The target is an HTH crp-type domain-containing protein from Flavobacterium.

Target sequence: MICESLKIEQGKVFVYNKSTKLFEETSNAELIGSLILEKAENSNPDLIKKEFIMFLQKNNLNPTIERITIFEKIQNETFEFTIKKIHDKVLKELHISLRTVNNTFHLLKDAGIIKISNKKISSRVNYFELAG

Starting binder sequence: SEERLSPETVVRIVAFVFRRAKDNSRKRRRVFRIILRHFSREFFLRSFRPVPEGSDEAYEEILRVLSRF

Backbone model:
């Protein structure tokens, strides 16, 4: 239940103060660092994988090797990524169409695992990032 | 409202976090992702370009981590 102690927006950091019940801006490096470590523990990829599998099952879809492989490649991304980038990575392991990668991106977005990046990187290609 | 964390503070945050996660590669990857998601790669690298004297150890550790991703 204590899942949102820290918000980071545009290089500013806000920490939830339980006494005031408000997010308050801080520049305390040690406090910020400890909360980032806590958030990293709560963003466990194994738990997110289970959530994706449950989402697929709820929608009468199978957790195919293609879908799981795309998920795994995405979970290893540090920065924003494109469908083409992930397709290229998956092709090294599986024969897979770009359409399958695109469809899986939509499933991941609907599941809340990825989102369209609000950073303007390219006017022609959507960039995605991990939501959590 | 338009102020960002100072480069020195960013270096301290990253050094603090990476030092405490250095023996767990999965945790380091998650920490690195969280930091870079909220401090875009460009912002992050700009924060480290004018490295203050005396911060070289933390800066070098951060560069070593970045080079592994």
């Amino acid at each position: 239940m204590i899942c949102e102690s820290l918000k980071i927006e545009q290089g500013k950091v806000f920490v939830y103060n339980k006494s005031t019940k408000l997010f308050e801006e801080t520049s305390n490096a040690e406090l910020i660092g400890s909360l980032i470590l806590e958030k990293a523990e709560n963003s466990n990829p194994d738990l997110i994988k289970k959530e994706f599998i449950m989402f697929l099952q709820k929608n009468n879809l199978n957790p195919t090797i293609e879908r799981i492989t795309i998920f795994e490649k995405i979970q290893n991304e540090t920065f924003e990524f494109t469908i083409k980038k992930i397709h290229d990575k998956v092709l090294k392991e599986l024969h897979i169409s770009l359409r399958t990668v695109n469809n899986t991106f939509h499933l991941l977005k609907d599941a809340g695992i990825i989102k369209i990046s609000n950073k303007k990187i390219s006017s022609r290609v959507n960039y995605f990032e991990l939501a959590g | 409202s338009e102020e960002r964390l100072s480069p020195e503070t960013v270096v301290r945050i990253v050094a603090f976090v990476f030092r405490r996660a250095k023996d767990n590669s999965r945790k380091r990857r998650r920490v690195f992702r969280i930091i870079l998601r909220h401090f875009s790669r460009e912002f992050f690298l700009r924060s480290f370009r004018p490295v203050p004297e005396g911060s070289d150890e933390a800066y070098e550790e951060i560069l070593r981590v970045l080079s592994r991703f």

All structures and binding outcomes here are computer predictions, not measurements.

## Step 1: Positions 2 and 31

The starting binder has no reliable placement on the target, so its contacts are unknown. What happens with E to P at position 2, in its opening loop, and V to S at position 31, in helix 2?

The pair is predicted to stabilize the complex and becomes the template, the design on which further substitutions are made. P2 grazes target K12, and S31 lies lightly against target I36, L37 and A40. A smaller residue at 31 may let the helix settle closer, but neither substitution is tested alone.

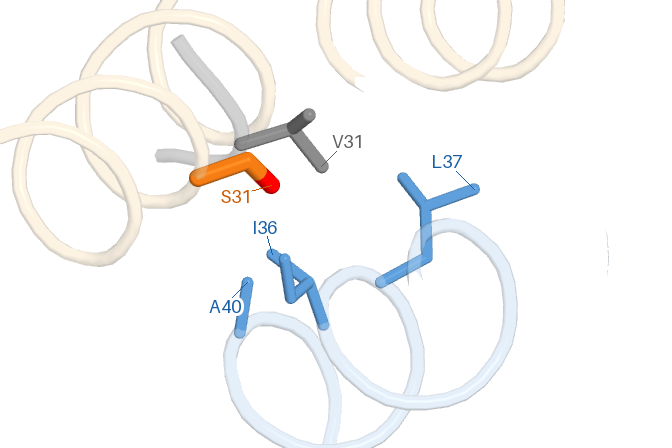
V to S at position 31, with the old side chain gray, the new one orange, and target I36, L37 and A40 blue. In every panel, a dashed line is a polar contact in that particular model; some don't hold up in repeat predictions, and the text doesn't count them.

## Step 2: Positions 16 and 17

In binder helix 1, F16 rests on target E30, G33, S34 and L37, and V17 on G33 and L37. How do F to W at position 16 and V to I at position 17 fare?

The variant scores far below the template and has no dependable pose. Both side chains grow, which may crowd the target helix.

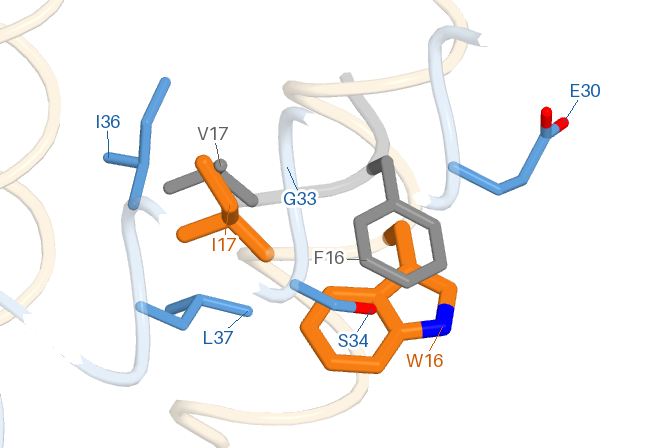
F to W at position 16 and V to I at position 17, overlaid on the template's pose near target G33, S34 and L37.

## Step 3: Positions 26, 30 and 34

In binder helix 2, R26 forms a salt bridge with target E72, R30 meets target A40, S43 and P45, and I34 lies against target I36, K39 and A40. What follows from R to Q at position 26, R to A at position 30 and I to Q at position 34?

Together they are predicted to destabilize the complex greatly, leaving no reliable placement. Lost nonpolar packing is a plausible cause, though the effects cannot be separated.

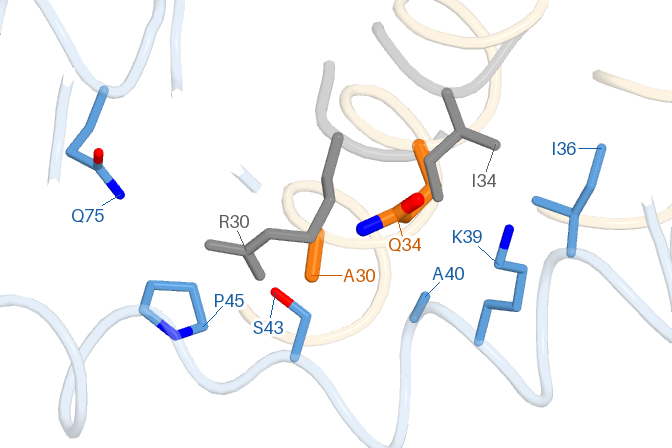
R to A at position 30 and I to Q at position 34, with target I36, K39, A40, S43 and P45.

## Step 4: Positions 5, 36 and 38

Binder L5 shares a backbone hydrogen bond with target G11 and touches target V13 and S27. In helix 2, L36 meets target T78 and F79, and H38 meets target I8. What about L to T at position 5, L to W at position 36 and H to M at position 38?

This design comes out ahead in the prediction and becomes the template. T5 keeps the backbone bond and adds a side-chain bond to target G11. W36 covers target F79 and E80, hydrogen bonding to E80 and, through its backbone, to target K119. M38 reaches target I8, V13 and I36. Better nonpolar coverage and added hydrogen bonds probably outweigh the loss of binder R26's salt bridge.

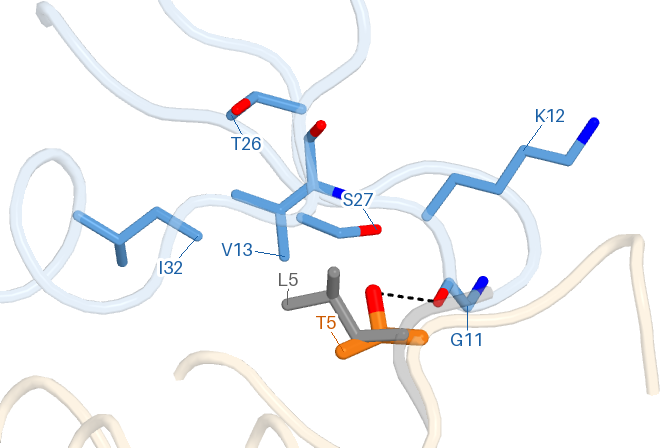
L to T at position 5, with target G11, V13 and S27.

## Step 5: Positions 37 and 38

Binder R37 hydrogen bonds to the backbone of target L130, while M38 sits among target I8, V13 and I36. What do R to M at position 37 and M to W at position 38 do?

The variant scores below the template, and its pose shifts. M37 rests on target E129, and W38 retains only target I8. The rigid ring may fit this patch less well than flexible methionine.

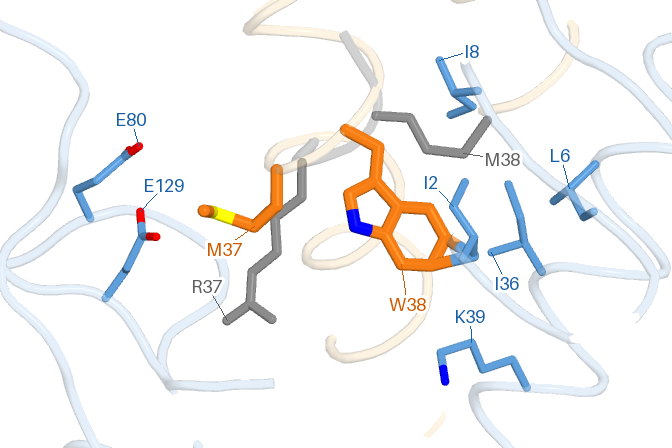
R to M at position 37 and M to W at position 38, with target I8, I36 and E129.

## Step 6: Position 62

In binder helix 4, I62 just brushes target F79. Does I to Y at position 62 matter?

It is predicted to be neutral and is not kept. Y62 lies against target F79, and binder E3 gains a salt bridge with target K12, so extra contacts need not improve the prediction.

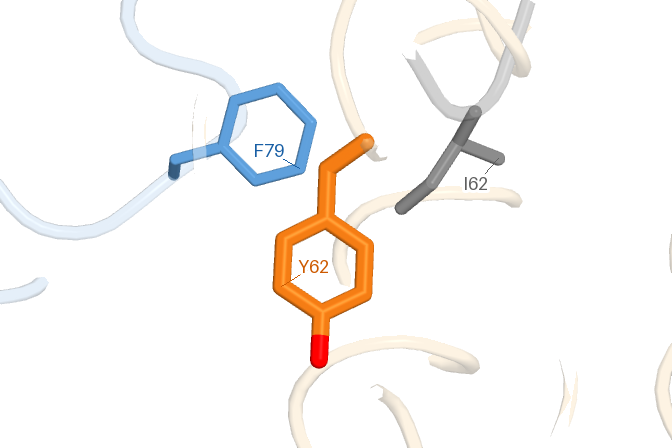
I to Y at position 62 beside target F79, with the old binder overlaid on the new pose.

## Step 7: Positions 12 and 36

Binder R12 grazes target A29, and W36 engages target F79, E80 and K119. What comes of R to A at position 12 and W to R at position 36?

The design is far less likely to bind, by the model, and cannot be placed reliably. Losing the ring against target F79 seems the likelier cause, although both positions change.

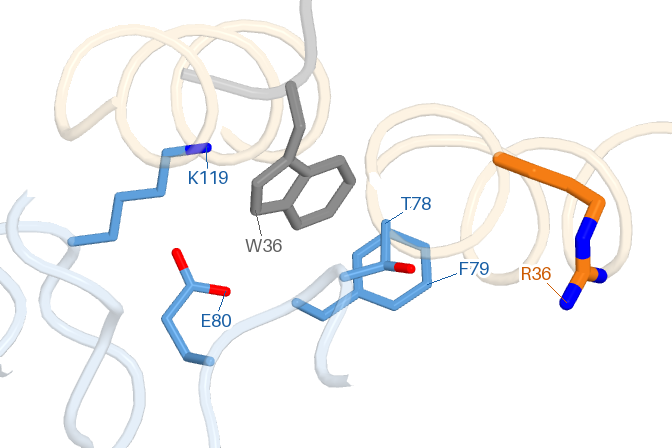
W to R at position 36, overlaid on the template's pose near target F79, E80 and K119.

## Step 8: Positions 12, 20 and 33

Binder R12 skims target A29, and R20 leans on target L37. R33 hydrogen bonds to the target backbone at Q75 and E77 and touches target L130. How do R to F at position 12, R to V at position 20 and R to H at position 33 compare?

They come out far behind in the prediction. F12 and V20 keep the same partners, while H33 still touches target L130 but bonds to the backbone of target T78 instead. Arginine's reach at 33 may matter, as may the overall loss of positive charge.

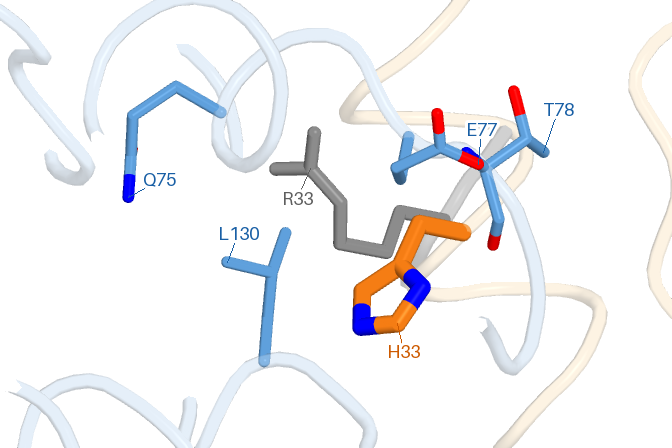
R to H at position 33, with target Q75, E77, T78 and L130.

## Step 9: Position 37

Binder R37 bonds to the backbone of target L130. What is the effect of R to H at position 37 alone?

It is predicted to be strongly deleterious, with no trustworthy pose. The short ring may sit poorly here, but there are no contacts to show why.

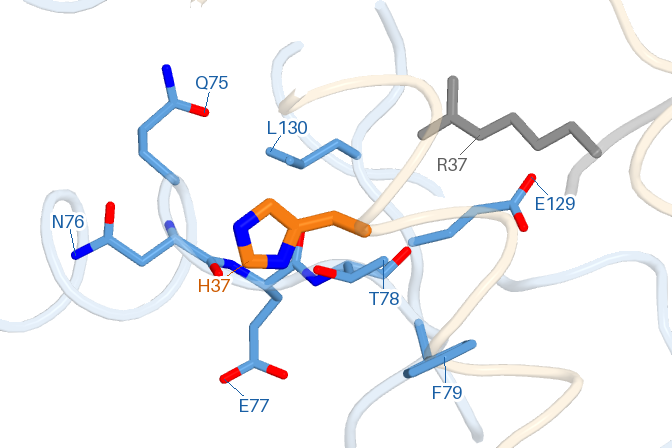
R to H at position 37, overlaid on the template's pose near target E129 and L130.

## Step 10: Positions 13 and 37

Binder I13 nestles against target A29 and I32, and R37 bonds to target L130. What if I to K at position 13 accompanies R to Q at position 37?

The pair scores far below the template and loses a clear placement. Putting a charge into the nonpolar contact at 13 is probably costly, though Q37 may contribute.

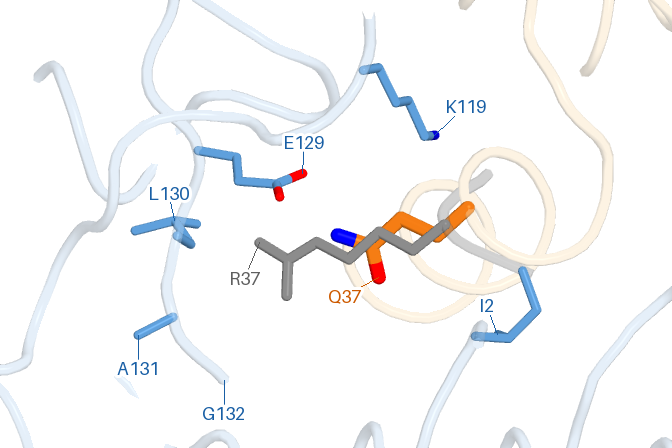
R to Q at position 37, with target E129, L130 and G132.

## Step 11: Positions 16 and 34

Binder F16 covers target E30, G33 and S34, and I34 covers target I36, K39 and A40. Where do F to H at position 16 and I to F at position 34 lead?

The variant scores about level, and the template stays. H16 rests on target E30 and G33 and hydrogen bonds to target S34 and the E30 backbone. F34 keeps isoleucine's partners. Both sites appear to tolerate alternatives, unless opposing effects cancel.

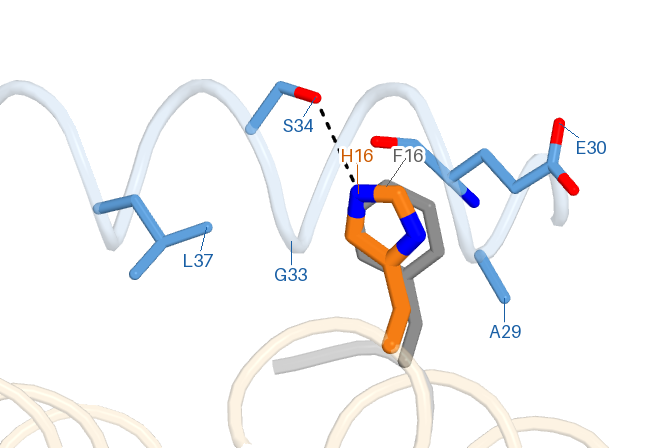
F to H at position 16, with target E30, G33 and S34.

## Step 12: Position 56

In binder helix 4, D56 forms salt bridges with target K85 and K89 but lies near the like-charged target E77. What does D to T at position 56 change?

Predicted stability is about the same, and the substitution is dropped. T56 makes no lasting target contact, so relief from repulsion may offset the lost attraction.

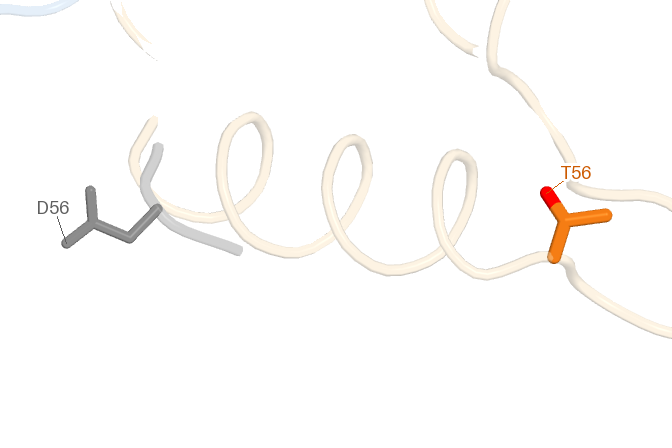
D to T at position 56, with the old binder overlaid on the new pose.

## Step 13: Position 37 again

With binder R37 still bonded to the backbone of target L130, how does R to M at position 37 fare by itself?

It is predicted to be neutral, and R37 stays. M37 only brushes target K115 and K119. The hydrogen bond thus seems dispensable, and its loss alone cannot explain step 9. This also points to W38 as the likely problem in step 5.

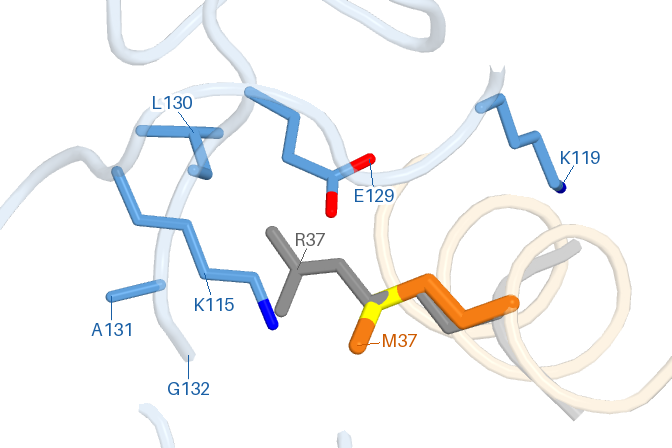
R to M at position 37, with target K115, K119 and L130.

## Step 14: Position 65

V65, in binder helix 4, has no consistent target contact. What happens with V to I at position 65?

The design is more likely to bind, by the model, and becomes the template. I65 also lacks steady contact, but binder R30 gains packing against target A40, and W36 against target K119. Binder R29 moves its hydrogen bond from target T78 to N76, and F32 leaves T78. The effect may be indirect, through packing within the binder.

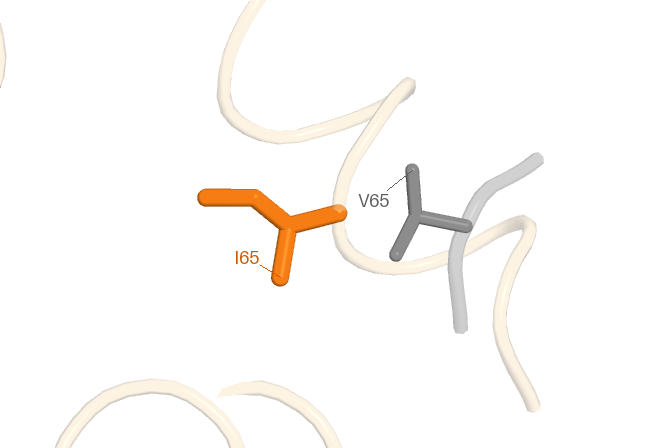
V to I at position 65, with no target residue near enough to draw.

## Step 15: Positions 5 and 25

Binder T5 bonds to target G11 through both backbone and side chain and touches target V13. S25, in helix 2, has no regular target partner. What results from T to V at position 5 and S to P at position 25?

The pair is predicted to be beneficial and is carried forward. V5 keeps the backbone bond and the V13 contact, suggesting that the hydroxyl is unnecessary. Binder F32 regains target T78 and D56 pairs with target K89, while R29 leaves target N76. Valine may suit the extended backbone and proline may steady the start of helix 2, but neither is isolated.

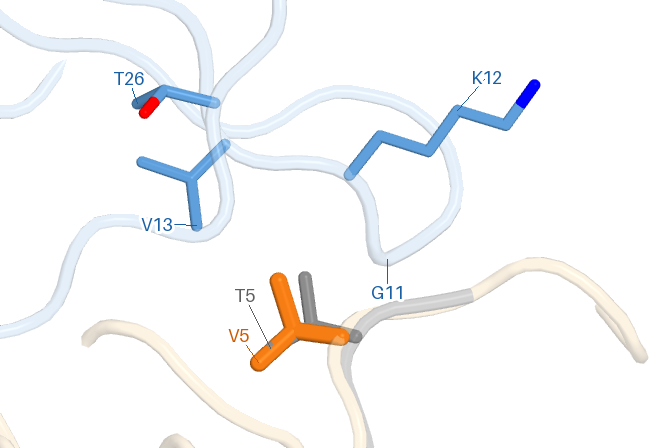
T to V at position 5, with target G11, K12 and V13.

## Step 16: Positions 27, 37 and 59

Binder K27 lies on target L37 and forms a salt bridge with target E41. R37 bonds to the target backbone at L130 and G132, and Y59 covers target T78 and F79. What about K to S at position 27, R to S at position 37 and Y to Q at position 59?

They are predicted to destabilize the complex. The serines make only glancing contacts, and Q59 keeps just target F79. Losing the salt bridge and packing together probably accounts for this.

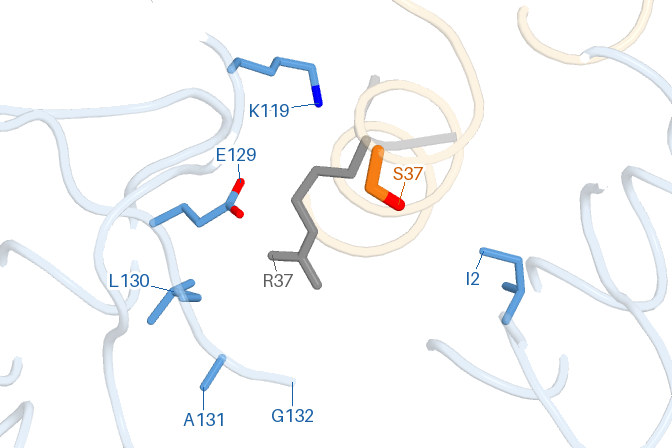
R to S at position 37, with target I2, K119, L130 and G132.

## Step 17: Positions 9 and 13

In binder helix 1, T9 skims target S27 and A29, and I13 rests on target A29 and I32. How do T to S at position 9 and I to V at position 13 compare?

They come out behind in the prediction. S9 has no persistent target contact, while binder V13 keeps the same partners. The smaller side chains may fill the space less fully.

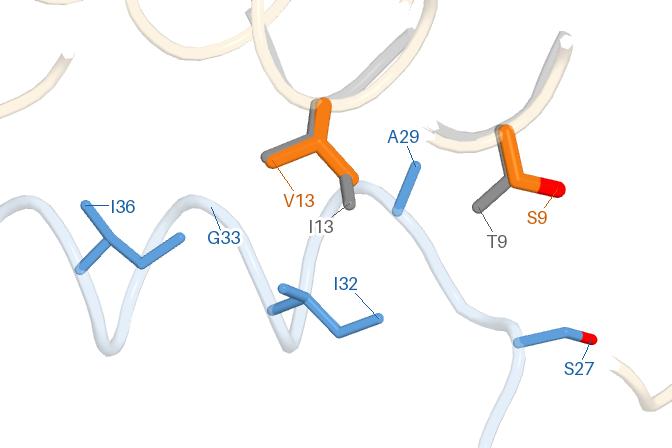
T to S at position 9 and I to V at position 13, with target S27, A29 and I32.

## Step 18: Positions 27 and 30

Binder K27 meets target L37 and E41, while R30 touches target A40 and bonds to its backbone. What follows from K to R at position 27 and R to Q at position 30?

The variant scores below the template. R27 preserves the packing and salt bridge, and Q30 touches target A40 without the hydrogen bond. That bond also disappears in neutral steps 12 and 13, so the contacts do not fully explain the result.

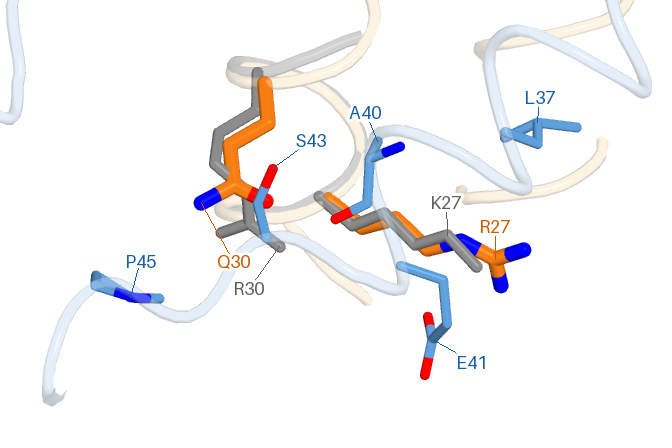
K to R at position 27 and R to Q at position 30, with target L37, A40 and E41.

## What this target wants

The best design comes from step 15 and scores far above the start, with a confidently predicted interface. It carries P2, V5, P25, S31, W36, M38 and I65.

Final binder sequence: SPERVSPETVVRIVAFVFRRAKDNPRKRRRSFRIIWRMFSREFFLRSFRPVPEGSDEAYEEILRILSRF

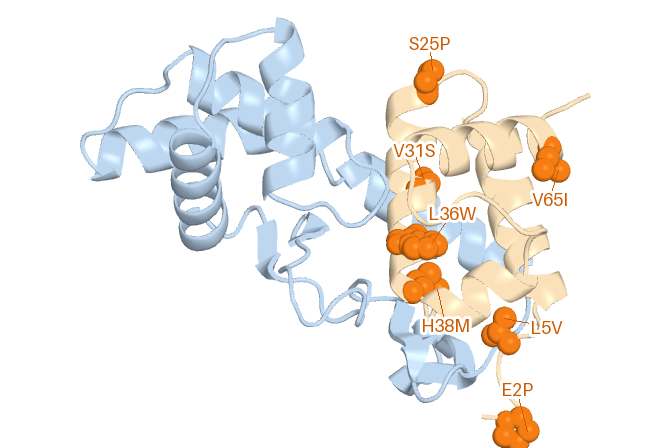
The final complex, with the target pale blue, the binder pale orange and side chains that differ from the start as orange spheres.

The predictions favor a largely nonpolar face against the target helix from A29 to A40, supplied by binder I13, F16, V17, I34 and I35, with a small residue at 31. They also favor a flexible hydrophobic residue at 38 against target I2, L6, I8 and I36, and aromatics at 32, 36 and 59 around target F79. At position 5, valine supports backbone pairing with target G11.

Long, positive side chains line this core: binder K27 pairs with target E41, and R30 and R33 reach the target backbone. Position 37 accepts arginine or methionine, and isoleucine at 65 helps from outside the interface.

The predictions disfavor histidine at 37 and, probably, tryptophan at 38. Combined substitutions give less certain warnings against positive charge at 13 or 36, extra bulk at 16 and 17 together, and shorter side chains at 13, 27, 30, 33 or 59.